# Fitting a helical minibinder to a DprA winged helix domain

The target, a DprA winged helix domain-containing protein from Arsenicicoccus, presents a largely helical surface where nonpolar side chains lie beside glutamate, glutamine and serine. A binder must cover the oily groups without depriving their polar neighbours of partners.

Target sequence: MTASQPASWLGRDLPVLRAVEQLDLTEESTHDLTRVVERCGLPPADVSEALEVLQTLSALRLEQVGGQAPRVGRVTAIGSAMLAIQAESDLAS

Starting minibinder, 74 residues: SKKERDIKEIKRLLRKVFKLMKLLGVPEERPERIKKRFLKDEYLRKLSEEEVEGFKLWLEIFSKPLENAYKANN

Predicted structure:
Amino acid sequence: MTASQPASWLGRDLPVLRAVEQLDLTEESTHDLTRVVERCGLPPADVSEALEVLQTLSALRLEQVGGQAPRVGRVTAIGSAMLAIQAESDLAS
Amino acid sequence: SKKERDIKEIKRLLRKVFKLMKLLGVPEERPERIKKRFLKDEYLRKLSEEEVEGFKLWLEIFSKPLENAYKANN
């Protein structure tokens, strides 16, 4: 499944972005991948795919340290814009 | 330049999104806050080329469900 499908945004990528935004409120730096998986409740493979899409969209950055699993960076200004626009769209329904 | 073309496309897509929101009944007050923040050249020109491209790609993806919702209701 490619990351360009609309269904991946609503069912996968948006929940992950929201999870990272919530962790940003309680943690001062980057986040463990496991914390993101726990917060959004999606399969780890789906979370990893979502994070790659979100980085491509510049909504967040993944920080690679050696051969370790990447750490999840904070939501960027662009990610915050996406969340704000999505929230307004949600009120239309 | 590519960035300038992408900024033009971002503006087009944002205006499309706001038009669809209005047609779907979102109070204009709420989209106006987004317009004031994200349609400014000052904001868009501060973004890197990668950020501009990412925002453009997201808007392309995001606008599709709004179009579908509009078509389903009309």

All structures and outcomes here are model predictions, untested by experiment.

At the start, Phe55, Trp58 and Phe62 of binder helix 4 gather around target Ile85, while helices 1 and 2 meet target Glu88. Each step modifies the running best and is compared with it.

## Step 1: Lysine in place of Arg30

Lysine in place of Arg30, in binder helix 2, is predicted to diminish binding. Arginine lies against target Glu88 and Leu91, whereas lysine reaches only Glu88, and binder Arg33 loses its salt bridge to that glutamate. Charge is conserved, so arginine's longer reach and broad tip probably matter. Arg30 stays.

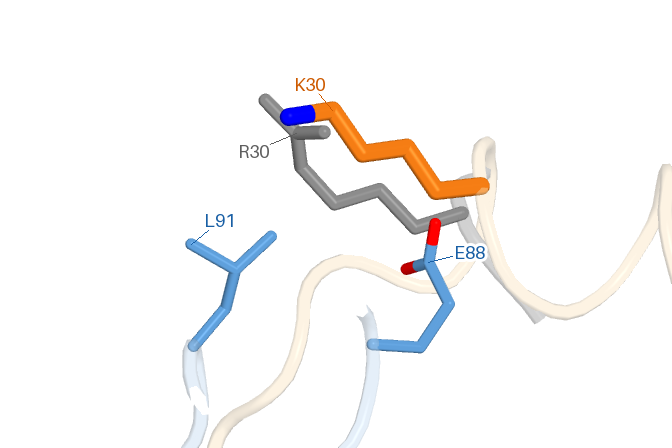
Lysine (orange) in place of Arg30 (gray), with target Glu88 and Leu91 (blue). Each close-up shows one of several predicted models, with close polar atoms joined by dashes; only those that persist from model to model count as bonds in the text.

## Step 2: Phenylalanine in place of Tyr43, serine in place of Lys46

Phenylalanine in place of Tyr43 and serine in place of Lys46, both in binder helix 3, give a large predicted gain. Tyrosine grazes target Ala77, Ile78 and Ala81, and phenylalanine only the first two. Position 46 makes no lasting contact in either form. Binder Arg30 takes over the salt bridge to target Glu88 from Arg33.

Removing a hydroxyl may suit this nonpolar patch, but neither substitution can be credited alone. Both are carried forward.

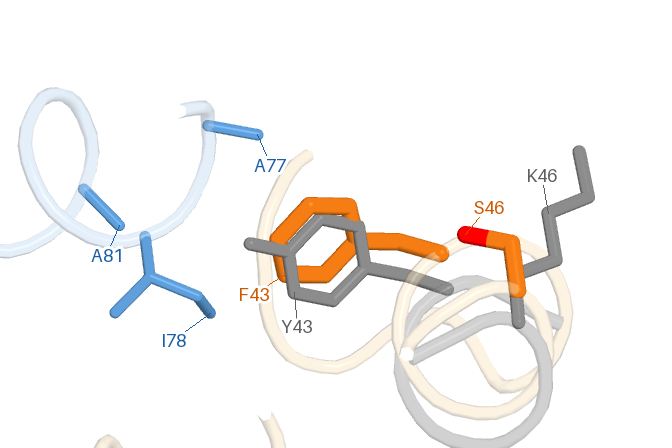
Phenylalanine in place of Tyr43 and serine in place of Lys46, with target Ala77, Ile78 and Ala81.

## Step 3: Alanine in place of Trp58

Alanine in place of Trp58, in binder helix 4, causes a large predicted loss. The indole ring spans target Trp9, Leu57, Met82 and Ile85. With only a methyl group there, the binder cannot be placed reliably, which suggests that this design depends on the ring. Trp58 is retained.

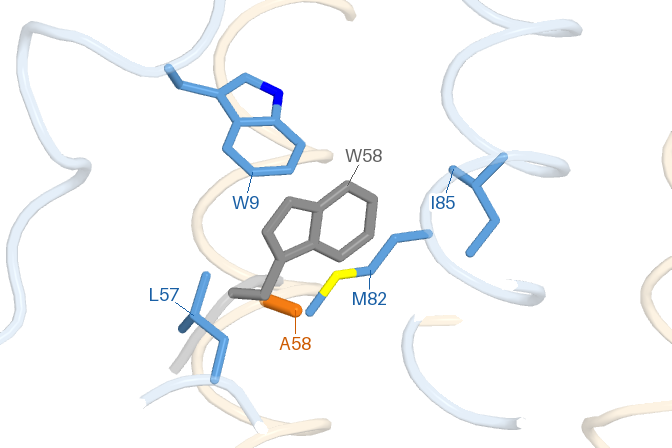
Alanine in place of Trp58, with target Trp9, Leu57, Met82 and Ile85.

## Step 4: Valine in place of Ile34

Predicted binding is improved by valine in place of Ile34, in binder helix 2. The smaller side chain keeps target Glu88 and trades Ile85 for Ala84, while binder Phe18 gains contact with target Ile85. Trimming one carbon may let helices 1 and 2 settle more snugly. Val34 joins the running best.

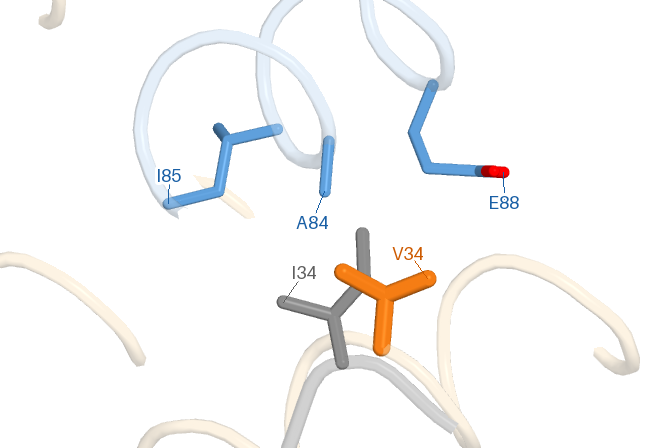
Valine in place of Ile34, with target Ala84, Ile85 and Glu88.

## Step 5: Phenylalanine in place of Leu24, lysine in place of Ile61

Phenylalanine in place of Leu24 (binder helix 1) and lysine in place of Ile61 (helix 4) together reduce predicted binding sharply. Either residue at 24 only brushes target Ala92. Isoleucine rests against target Gln5, but lysine merely skims Met1, and binder Phe18 and Phe38 both lose target Ile85. Looser packing is a plausible cause, though either substitution could be responsible. Both are dropped.

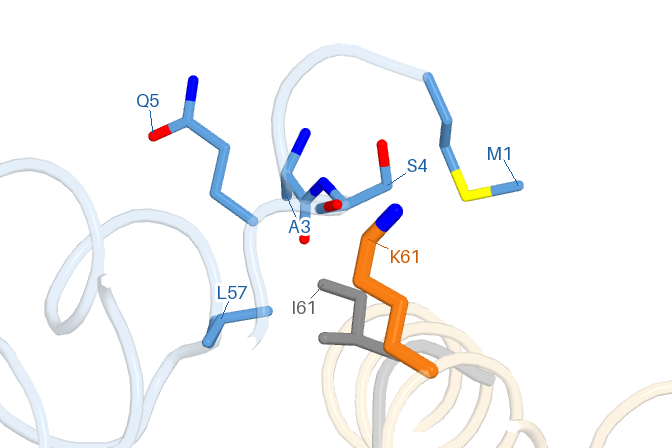
Lysine in place of Ile61, with target Met1, Ala3, Ser4, Gln5 and Leu57.

## Step 6: Asparagine in place of Phe62

A large predicted loss follows from asparagine in place of Phe62, in binder helix 4. The phenyl ring covers target Ile85, Gln86 and Ser89, while asparagine hardly reaches Trp9 and Gln86. The backbone hydrogen bond between binder Glu50 and target Ser58 also disappears. A short amide apparently cannot replace the ring's packing, and Phe62 stays.

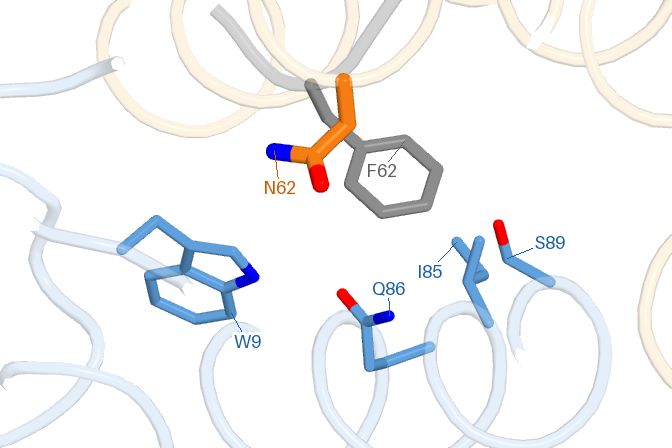
Asparagine in place of Phe62, with target Trp9, Ile85, Gln86 and Ser89.

## Step 7: Tyrosine in place of Leu57

Tyrosine in place of the binder's Leu57, in helix 4, is predicted to diminish binding greatly. Both side chains meet the target's own Leu57, and tyrosine adds a hydrogen bond to target Gln5. These contacts do not explain the loss, although bulk or the cost of dehydrating polar groups might. Leucine is kept.

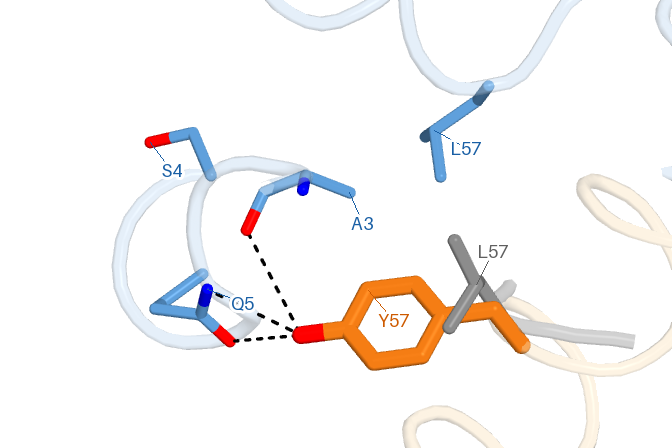
Tyrosine in place of binder Leu57, with target Ala3, Ser4, Gln5 and Leu57.

## Step 8: Alanine in place of Trp58

With Val34 now in the binder, alanine in place of Trp58 again gives a large predicted loss. The ring that covered target Trp9, Leu57, Met82 and Ile85 is gone, and no dependable bound arrangement emerges. The adjustment in helix 2 evidently cannot compensate, so tryptophan remains.

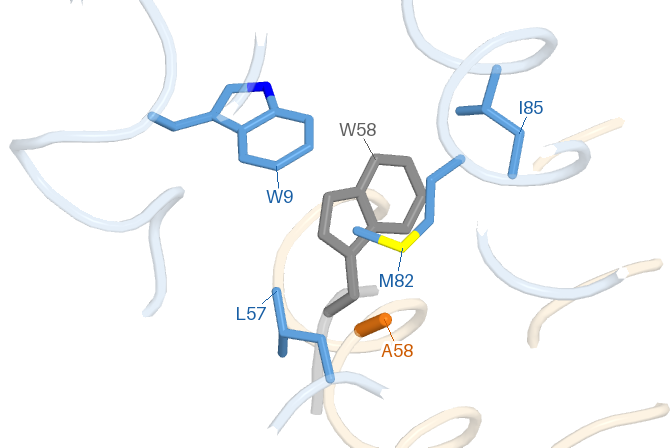
Alanine in place of Trp58, with target Trp9, Leu57, Met82 and Ile85.

## Step 9: Alanine in place of Phe43

Alanine in place of Phe43, in binder helix 3, leaves predicted binding much reduced. Light contacts with target Ala77, Ile78 and Ala81 vanish. Elsewhere, binder Val26, Val34 and Phe38 lose target Leu91, Glu88 and Ile85 respectively, although binder Met21 gains Ile85 and Phe55 gains target Met82. Such scattered changes suggest that the ring supports the binder's shape. Phe43 stays.

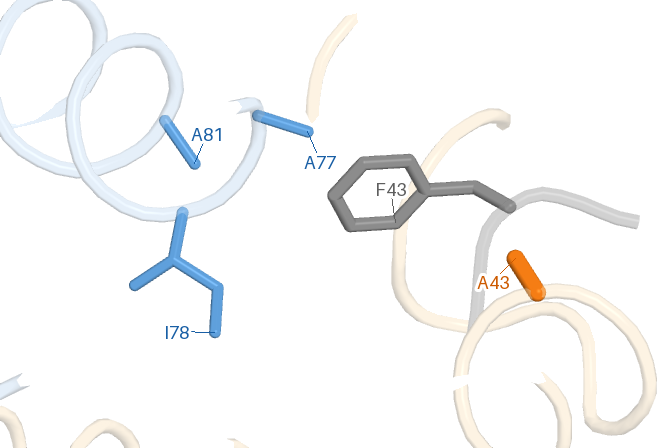
Alanine in place of Phe43, with target Ala77, Ile78 and Ala81.

## Step 10: Leucine in place of Val17

Leucine in place of Val17, in binder helix 1, brings a large predicted loss. Both only graze target Ile85, but with leucine, binder Phe18 and Phe38 no longer lie against that residue. The extra volume may push these rings aside. Valine is retained.

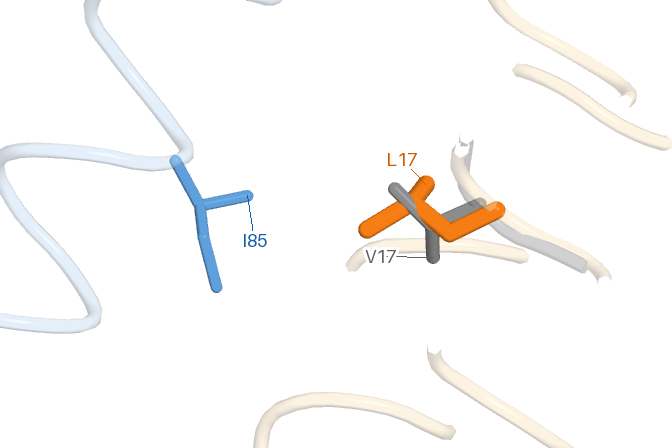
Leucine in place of Val17, with target Ile85.

## Step 11: Valine in place of Pro65

Valine in place of Pro65, in binder helix 4, is predicted to boost binding. Proline has no persistent partner, whereas valine nestles against target Pro6, Trp9 and Leu10. Binder Met21, Pro31 and Ile61 also gain target Ile85, Glu88 and Ser4 respectively.

Valine probably helps by covering this nonpolar patch, and perhaps by restoring the backbone NH that a helix uses for hydrogen bonding. Val65 is carried forward.

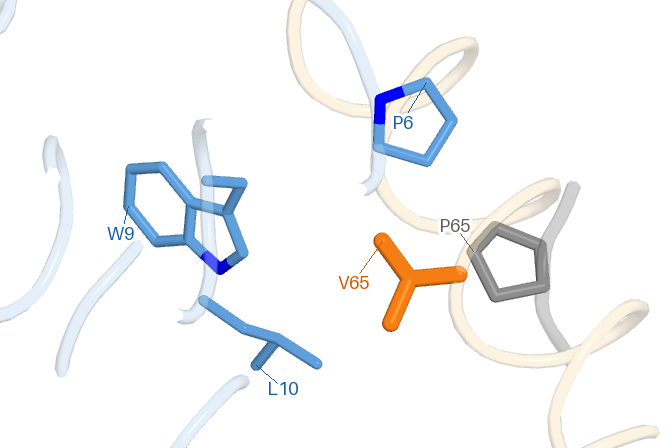
Valine in place of Pro65, with target Pro6, Trp9 and Leu10.

## Step 12: Tryptophan in place of Phe62

Predicted binding is greatly reduced by tryptophan in place of binder Phe62. The larger ring keeps target Trp9, Gln86 and Ser89, adding Leu10 and a hydrogen bond to Ser89, but gives up Ile85. Binder Met21 also loses Ile85, while Val65 loses target Leu10 and Pro31 loses target Glu88. The new contacts seem to displace better ones, and phenylalanine stays.

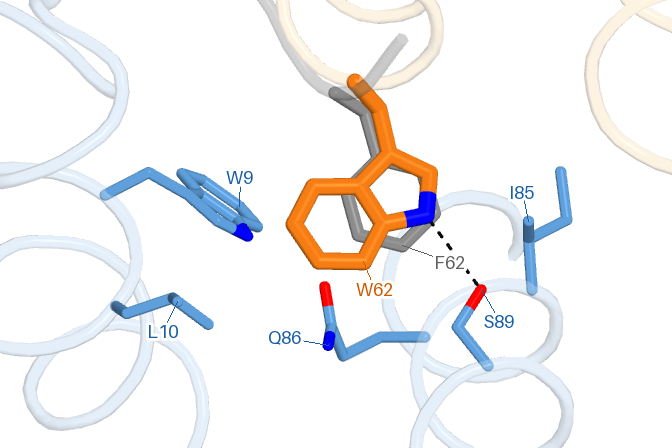
Tryptophan in place of Phe62, with target Trp9, Leu10, Ile85, Gln86 and Ser89.

## Step 13: Alanine in place of Trp58

In the binder carrying Val65, alanine in place of Trp58 leaves predicted binding essentially unchanged. Alanine holds target Leu57 and Met82 but loses Trp9 and Ile85. Binder Phe18, Met21 and Val26 shed contacts, while helix 2 gains some: Arg30 hydrogen-bonds to the backbone of target Asp90, Arg33 pairs with target Glu88, and Val34 meets target Ile85.

Val65 is the only sequence difference from step 8, so its grip near target Trp9 plausibly lessens reliance on the indole. With no gain, the running best keeps Trp58.

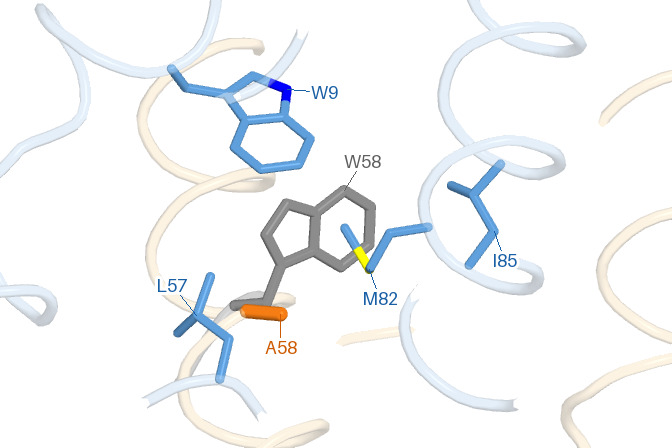
Alanine in place of Trp58, with target Trp9, Leu57, Met82 and Ile85.

## Step 14: Valine in place of Trp58

Valine in place of binder Trp58 produces a large predicted loss. Tryptophan's contacts with target Trp9, Leu57, Met82 and Ile85 give way to a complex too uncertain to interpret. Lost size cannot be the whole reason, since this same design tolerates alanine. Valine branches close to the backbone, which may fit poorly at this point in the helix. It is discarded.

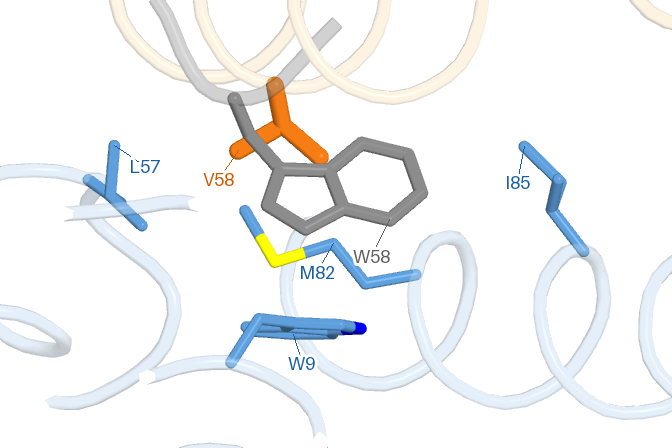
Valine in place of Trp58, with target Trp9, Leu57, Met82 and Ile85.

## Step 15: Valine in place of Leu57

With valine in place of the binder's Leu57, predicted binding is about the same. A glancing contact with target Leu57 becomes firmer, to no clear benefit. This position seems to accept modest aliphatic groups more readily than tyrosine. The running best retains leucine.

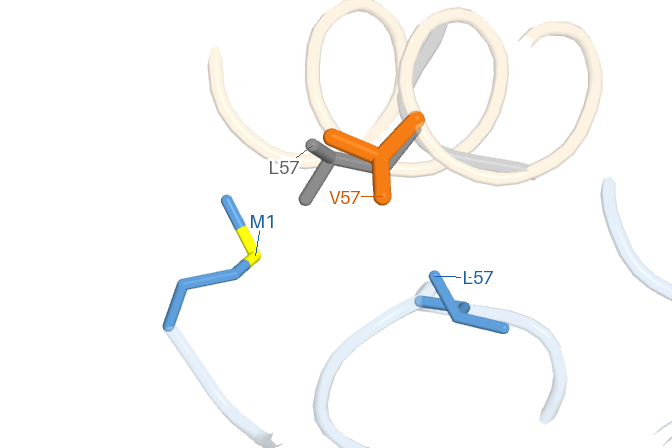
Valine in place of binder Leu57, with target Met1 and Leu57.

## Step 16: Valine in place of Leu24

Valine in place of binder Leu24 makes little difference to predicted binding. A faint contact with target Ala92 disappears. Binder Val34 replaces Phe18 against target Ile85, Val26 loses target Ala92, and Arg30 loses its salt bridge. These contacts appear dispensable here, but nothing favors the change, and Leu24 remains.

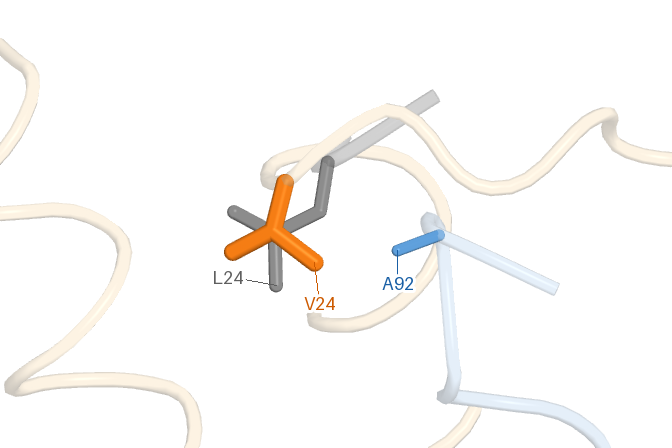
Valine in place of Leu24, with target Ala92.

## Step 17: Lysine in place of Phe62

Lysine in place of binder Phe62 gives a predicted loss. It hydrogen-bonds to target Gln86 and Ser89 but abandons Trp9 and Ile85. Binder Met21, Lys64 and Val65 also lose target Ile85, Pro6 and Leu10 respectively. The polar bonds seemingly repay only part of the lost packing, and Phe62 is kept.

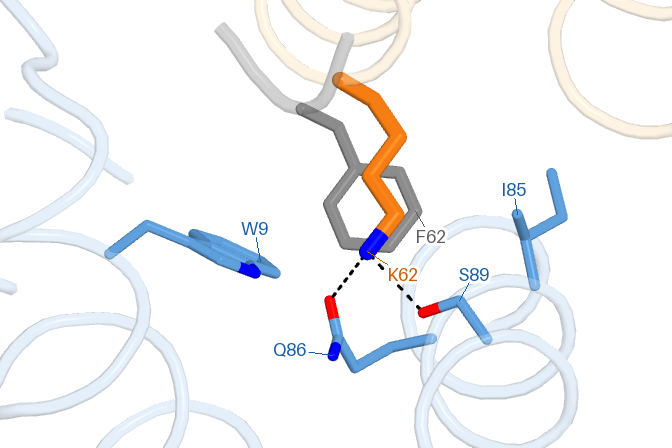
Lysine in place of Phe62, with target Trp9, Ile85, Gln86 and Ser89.

## What this target wants

The overall best is the design from step 11, with Val34, Phe43, Ser46 and Val65. It shows a large predicted gain over the start, and its interface is modelled with confidence.

Final sequence: SKKERDIKEIKRLLRKVFKLMKLLGVPEERPERVKKRFLKDEFLRSLSEEEVEGFKLWLEIFSKVLENAYKANN

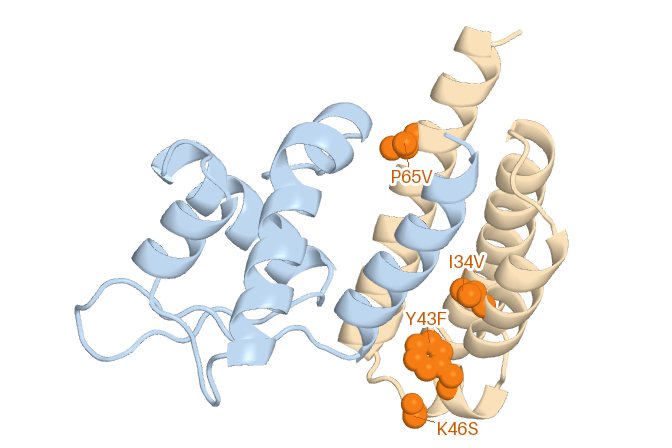
The final complex, with the target pale blue, the binder pale orange and side chains that differ from the start as orange spheres.

The predictions favor a nonpolar enclosure of target Ile85, built from binder Phe18, Met21, Phe38, Phe55, Trp58 and Phe62. Phenylalanine is preferred at 62, where every alternative tried loses Ile85. Valine at 65 extends the interface over target Pro6, Trp9 and Leu10. Tryptophan is the dependable choice at 58, with alanine tolerated only once Val65 is present.

Around this core, the favored binder has arginine at 30 beside target Glu88, compact valines at 17 and 34, phenylalanine at 43 together with serine at 46, and leucine or valine at 57. The predictions argue against extra bulk at 17, alanine at 43, valine at 58, and new hydrogen bonds that come with a bulky ring at 57 or lost nonpolar packing at 62.